Q: What surface does this nanobody cover on its target, a Thalassospira protein containing a solute-binding protein family 3/N-terminal domain?

The target sequence, possibly a single domain, is: MAKVRPVPTPPVITATRRGPNAEKCTKLRASGAGGWEPVTYLDDRKVARGVGVDILQEFAGKNQLEAEIDLSIPWNRGILMLANGEIDVMAGAYFTLERDAKFLYSRPFASDDVMVFQNASHTFDVNEVRDLIHRRGARPQGGSYGDFLDHYATDYLDIIFSPTGNRILDLLINQRVDYVMLGRYDGLANIANDRIADQIHMVETPLVKNPVMFMFSRKSPCLELVPQLNHFIAELEKTGRLMEMTEIHLPTVP

The starting nanobody is: QLQLVESGGGLVQAGGSLRLSCTASGFAEVMGWFRQGPGKEREFVASIWSDGISTNYADSVKGRFTISRDNAKNTLYLQMNSLKSEDTAVYYCAARTFEGFLGLTKDSRVDYWGKGTRVTVSS

A: The site is a patchwork of loops, helices and a little strand, mixing glycine-rich stretches with aromatic and charged side chains. Every structure here, like every gain, loss or lack of change, is computed rather than measured. Residues are numbered sequentially along each chain, not by an antibody scheme.

Q: What does Phe98→Tyr do in the nanobody?

A: The starting design has no reliable pose, so Phe98's contacts are unknown. The mutation is predicted to strengthen binding, and this variant becomes the current lead. Tyr98 rests against target Ala33, Gly35, Trp36 and Trp75 and hydrogen-bonds to the Gly35 backbone. The added hydroxyl probably anchors the ring against this loop.

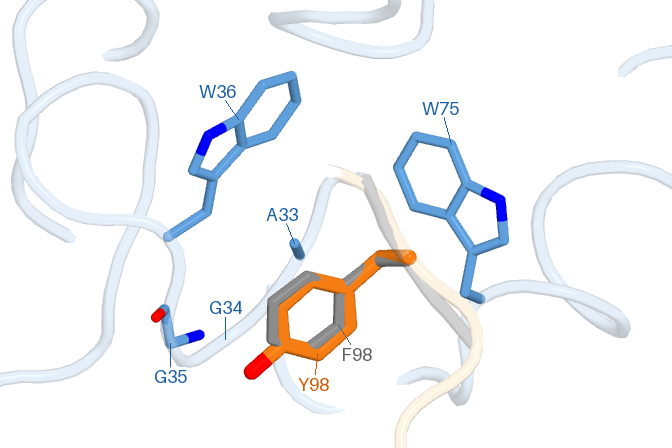
Phe98→Tyr, with the old side chain gray, the new one orange, and target Ala33, Gly35, Trp36 and Trp75 blue. These views use one predicted model apiece and draw its polar contacts as dashes; the text counts only contacts that most of the models share.

Q: What about Trp49→Asn together with Phe101→Tyr?

A: Trp49 lies against target Gly143 and Ser144, while Phe101 contacts target Asp112, Asp113, Val114, Tyr145 and Gly183. The pair is computed to be strongly unfavorable and is dropped. The variant cannot be placed with confidence. Losing the broad indole or crowding in a hydroxyl could each be responsible.

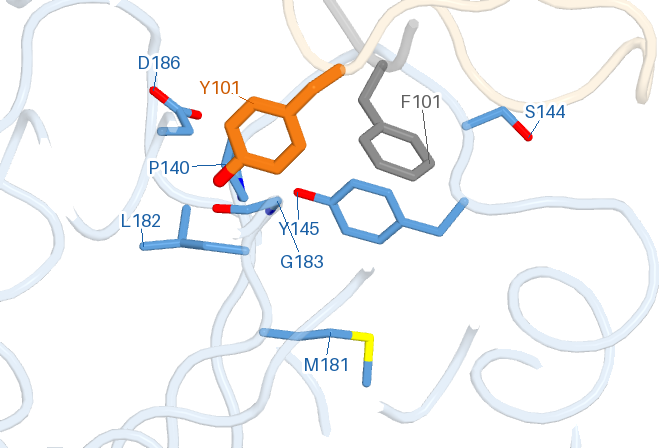
Phe101→Tyr, overlaid on the earlier pose, with target Ser144, Tyr145, Gly183 and Asp186.

Q: And Trp49→Arg alone?

A: This replaces the ring covering target Gly143 and Ser144. It is predicted to weaken binding greatly, so Trp49 stays. No dependable pose emerges. Glycine leaves the backbone exposed, and a flat ring likely covers it better than a flexible, charged chain or a small amide.

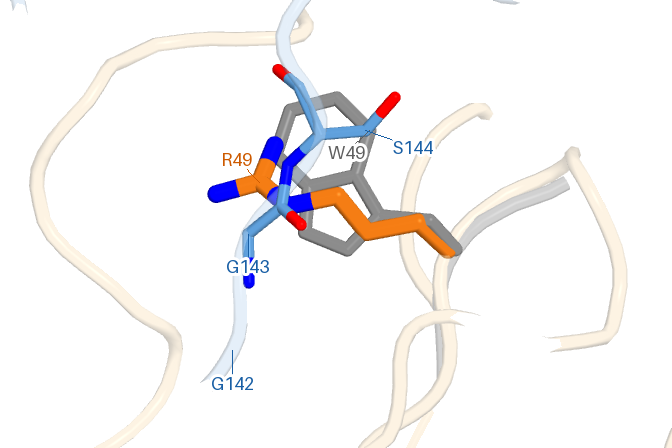
Trp49→Arg, overlaid on the earlier pose, with target Gly142, Gly143 and Ser144.

Q: How does Trp49→Asn fare with Asp111→Val?

A: Besides Trp49 on its glycine-rich loop, this changes Asp111, which touches target Pro74 and hydrogen-bonds to the backbone of target Trp75. The combination is computed to be very unfavorable and is discarded, with no trustworthy pose. Valine's side chain cannot hydrogen-bond, but losing the tryptophan might alone explain the result.

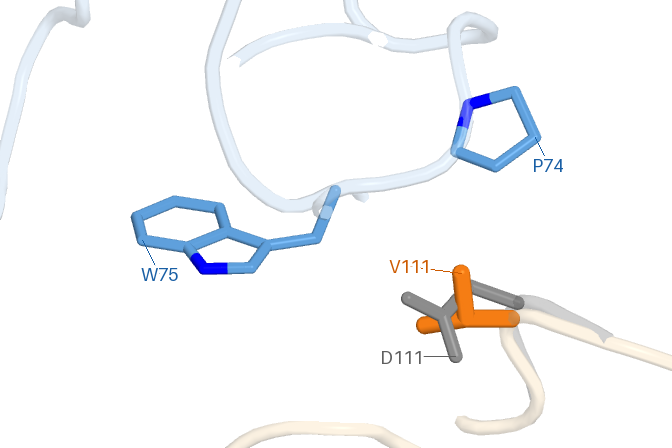
Asp111→Val, overlaid on the earlier pose, with target Pro74 and Trp75.

Q: What happens with Phe101→Met?

A: Phe101 sits among target Asp112, Asp113, Val114, Tyr145 and Gly183. Predicted binding is essentially unchanged, and the current lead stands. Methionine keeps those contacts except Gly183, while binder Ser54 loses its hydrogen bond to the target's Gly143 backbone. An aromatic ring seems dispensable here.

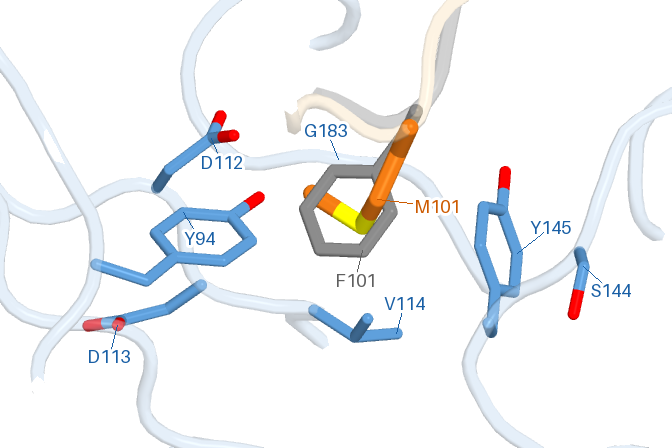
Phe101→Met among target Asp112, Asp113, Val114, Tyr145 and Gly183.

Q: And Asp51→Asn with Phe101→Leu?

A: Asp51 lies near target Asp150, another negative charge, and Phe101 fills the site around target Val114 and Tyr145. Together the mutations are predicted to strengthen binding greatly, and both enter the current lead. Asn51 hydrogen-bonds to Asp150, Leu101 fits against target Asp112, Val114 and Tyr145, and binder Tyr112 gains contact with target Asn76. Trading repulsion for a hydrogen bond is a plausible reason, but neither mutation is tested alone, so the credit stays with the pair.

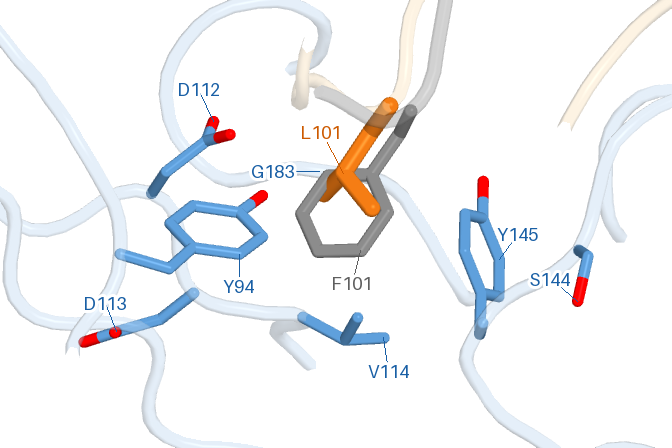
Phe101→Leu among target Asp112, Val114, Ser144 and Tyr145.

Q: What comes of Tyr98→Leu?

A: Tyr98 contacts target Ala33, Gly35, Trp36 and Trp75, with its hydrogen bond to Gly35. Leucine is computed to be highly unfavorable and is not kept. The complex has no clear arrangement, presumably because leucine supplies neither the flat ring nor the hydroxyl.

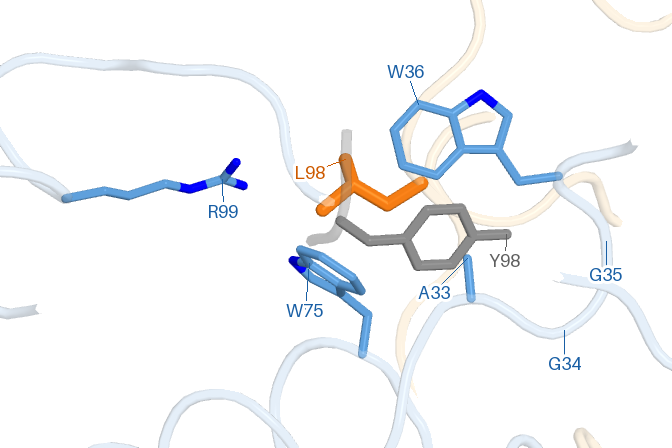
Tyr98→Leu beside target Ala33, Gly35, Trp36 and Trp75.

Q: What about Thr97→Asn plus Asp111→Phe?

A: Thr97 only grazes target Trp75 and Asn76, while Asp111 meets target Pro74 and bonds to the Trp75 backbone. This variant is predicted to weaken binding sharply, leaving the current lead in place. Its pose is uncertain. The loss of aspartate's hydrogen bond may matter, although Asn97 could also be at fault.

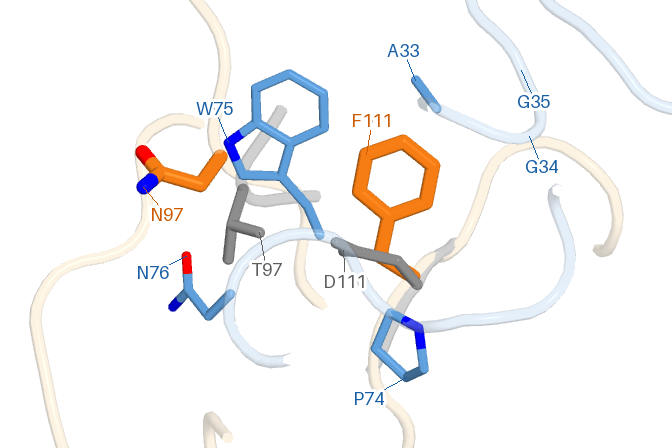
Thr97→Asn and Asp111→Phe, overlaid on the earlier pose, with target Pro74, Trp75 and Asn76.

Q: What does Tyr98→Phe do?

A: It restores the starting residue where tyrosine lies against target Trp36 and Trp75 and bonds to target Gly35. The reversal is computed to be strongly unfavorable, so Tyr98 remains. No reliable pose is found. Since only the hydroxyl is removed, its hydrogen bond appears important even with Asn51 and Leu101 present.

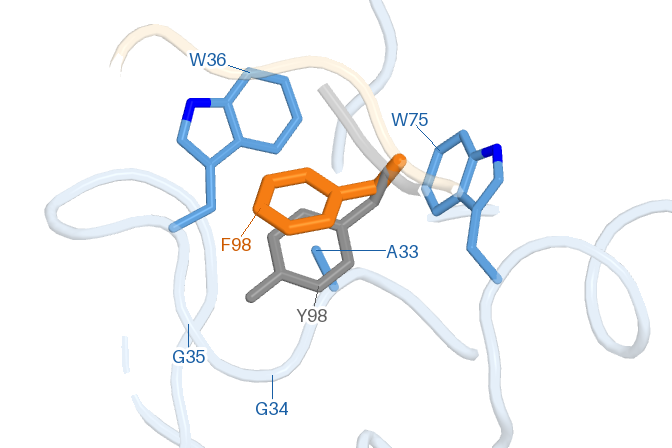
Tyr98→Phe beside target Ala33, Gly35, Trp36 and Trp75.

Q: And Glu99→Trp?

A: Binder Glu99 touches target Trp36, Trp75 and Tyr94, hydrogen-bonds to the Tyr94 backbone and forms a salt bridge with target Arg99. Tryptophan is predicted to weaken binding substantially and is rejected. The variant has no convincing placement. A bulky neutral ring cannot replace the charge pairing and may not fit.

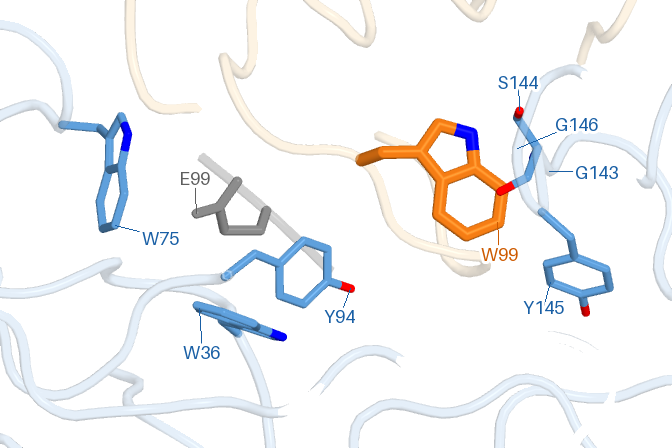
Glu99→Trp, overlaid on the earlier pose, with target Trp36, Trp75 and Tyr94.

Q: How does Asn56→Asp turn out?

A: Asn56 just brushes target Gln141, Gly142 and Thr164. The mutation is computed to be about neutral and is not carried forward. Asp56 settles against Gly142 and hydrogen-bonds to Thr164. Elsewhere, binder Leu102 gains contact with target Asp186, but binder Tyr112 loses its hydrogen bond to the target's Arg77 backbone. These changes may offset each other.

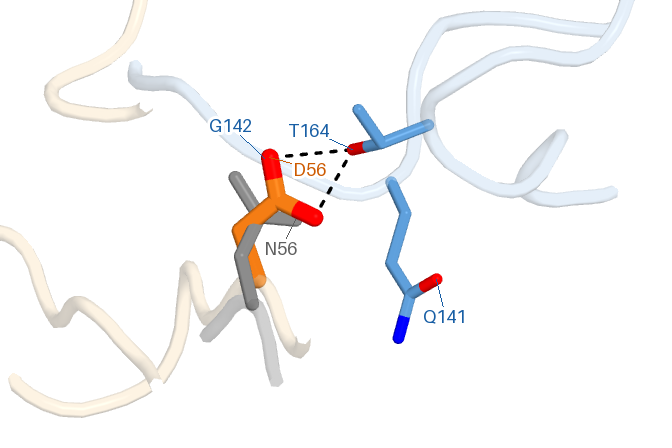
Asn56→Asp near target Gln141, Gly142 and Thr164.

Q: What about Tyr112→Glu in the binder?

A: Tyr112 leans on target Pro74 and Asn76 and hydrogen-bonds to the backbones of target Asn76 and Arg77. The mutation is computed to be favorable and joins the current lead. Glu112 retains only the Pro74 contact, while binder Asn56 gains a hydrogen bond to the target's Gln141 backbone and binder Glu99 reaches target Ala93. The local contacts do not explain the gain, though the adjustments elsewhere might contribute.

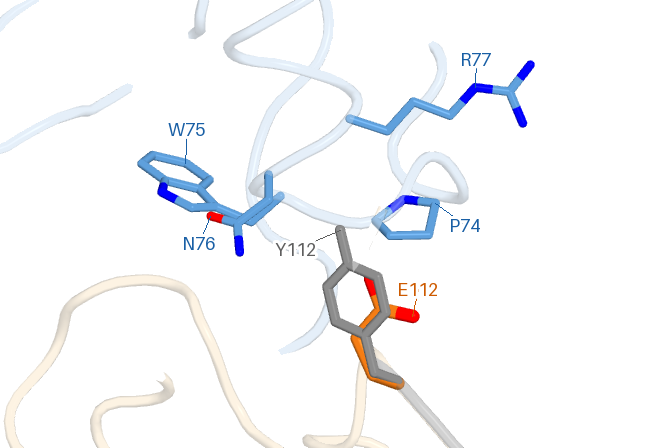
Tyr112→Glu near target Pro74, Trp75, Asn76 and Arg77.

Q: And Glu99→Val with Leu101→Ile?

A: Glu99 sits among target Trp36, Trp75, Ala93 and Tyr94, bonding to the Tyr94 backbone and pairing with target Arg99. Leu101 touches target Asp112, Val114 and Tyr145. The pair is predicted to weaken binding severely, and neither is kept. No pose can be trusted. Losing the carboxylate is a likely cause, as with Glu99→Trp, but isoleucine's different branching may contribute.

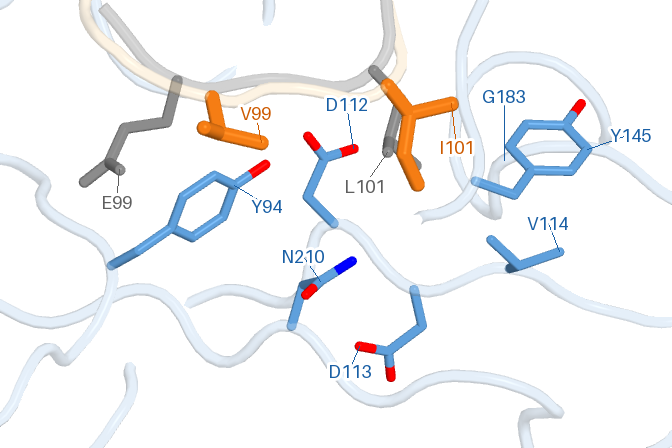
Glu99→Val and Leu101→Ile with target Tyr94, Asp112, Val114 and Tyr145.

Q: What happens with Leu102→Arg?

A: Leu102 makes only glancing contact with target Glu37 and Pro251. Arginine is predicted to strengthen binding, and this variant becomes the current lead. Arg102 forms a salt bridge with target Asp186, hydrogen-bonds to the Glu37 backbone and lies against Pro251, although binder Ser54 loses its packing against target Gly143. The long, positive side chain apparently reaches polar partners that leucine cannot use.

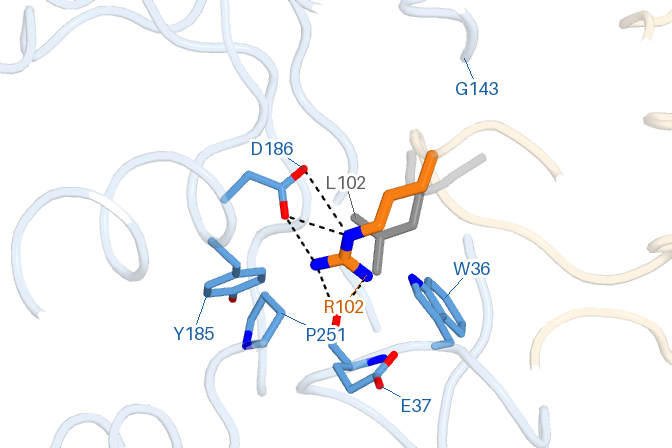
Leu102→Arg near target Glu37, Asp186 and Pro251.

Q: Which design is best overall?

A: The one carrying Asp51→Asn, Phe98→Tyr, Phe101→Leu, Leu102→Arg and Tyr112→Glu. It has a confidently modelled interface and is predicted to bind far better than the start.

Its sequence is: QLQLVESGGGLVQAGGSLRLSCTASGFAEVMGWFRQGPGKEREFVASIWSNGISTNYADSVKGRFTISRDNAKNTLYLQMNSLKSEDTAVYYCAARTYEGLRGLTKDSRVDEWGKGTRVTVSS

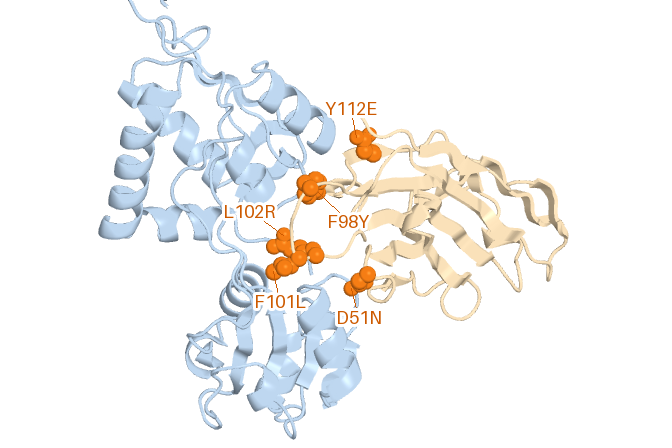
The whole final complex, with the target pale blue, the binder pale orange and the side chains that differ from the start as orange spheres.

Q: What does this target want from a binder?

A: The predictions favor a core of binder Tyr98, whose hydroxyl appears to hold the target's Gly35 backbone, and Glu99, paired with target Arg99 amid aromatic residues. They also favor the broad ring of binder Trp49 over target Gly143 and Ser144. Binder position 101 suits a hydrophobic side chain against target Val114 and Tyr145: leucine is in the best design, and methionine and phenylalanine perform alike.

Around that core, they favor binder Arg102 facing target Asp186 and, in combination with Leu101, neutral Asn51 facing target Asp150. Glutamate is preferred to tyrosine at binder position 112, for unclear reasons.

They argue against removing the binder's Tyr98 hydroxyl, making Glu99 hydrophobic or swapping Trp49 for a polar side chain. Binder Asp111, bonded to the target's Trp75 backbone, also seems worth keeping, though it is only ever changed alongside another residue.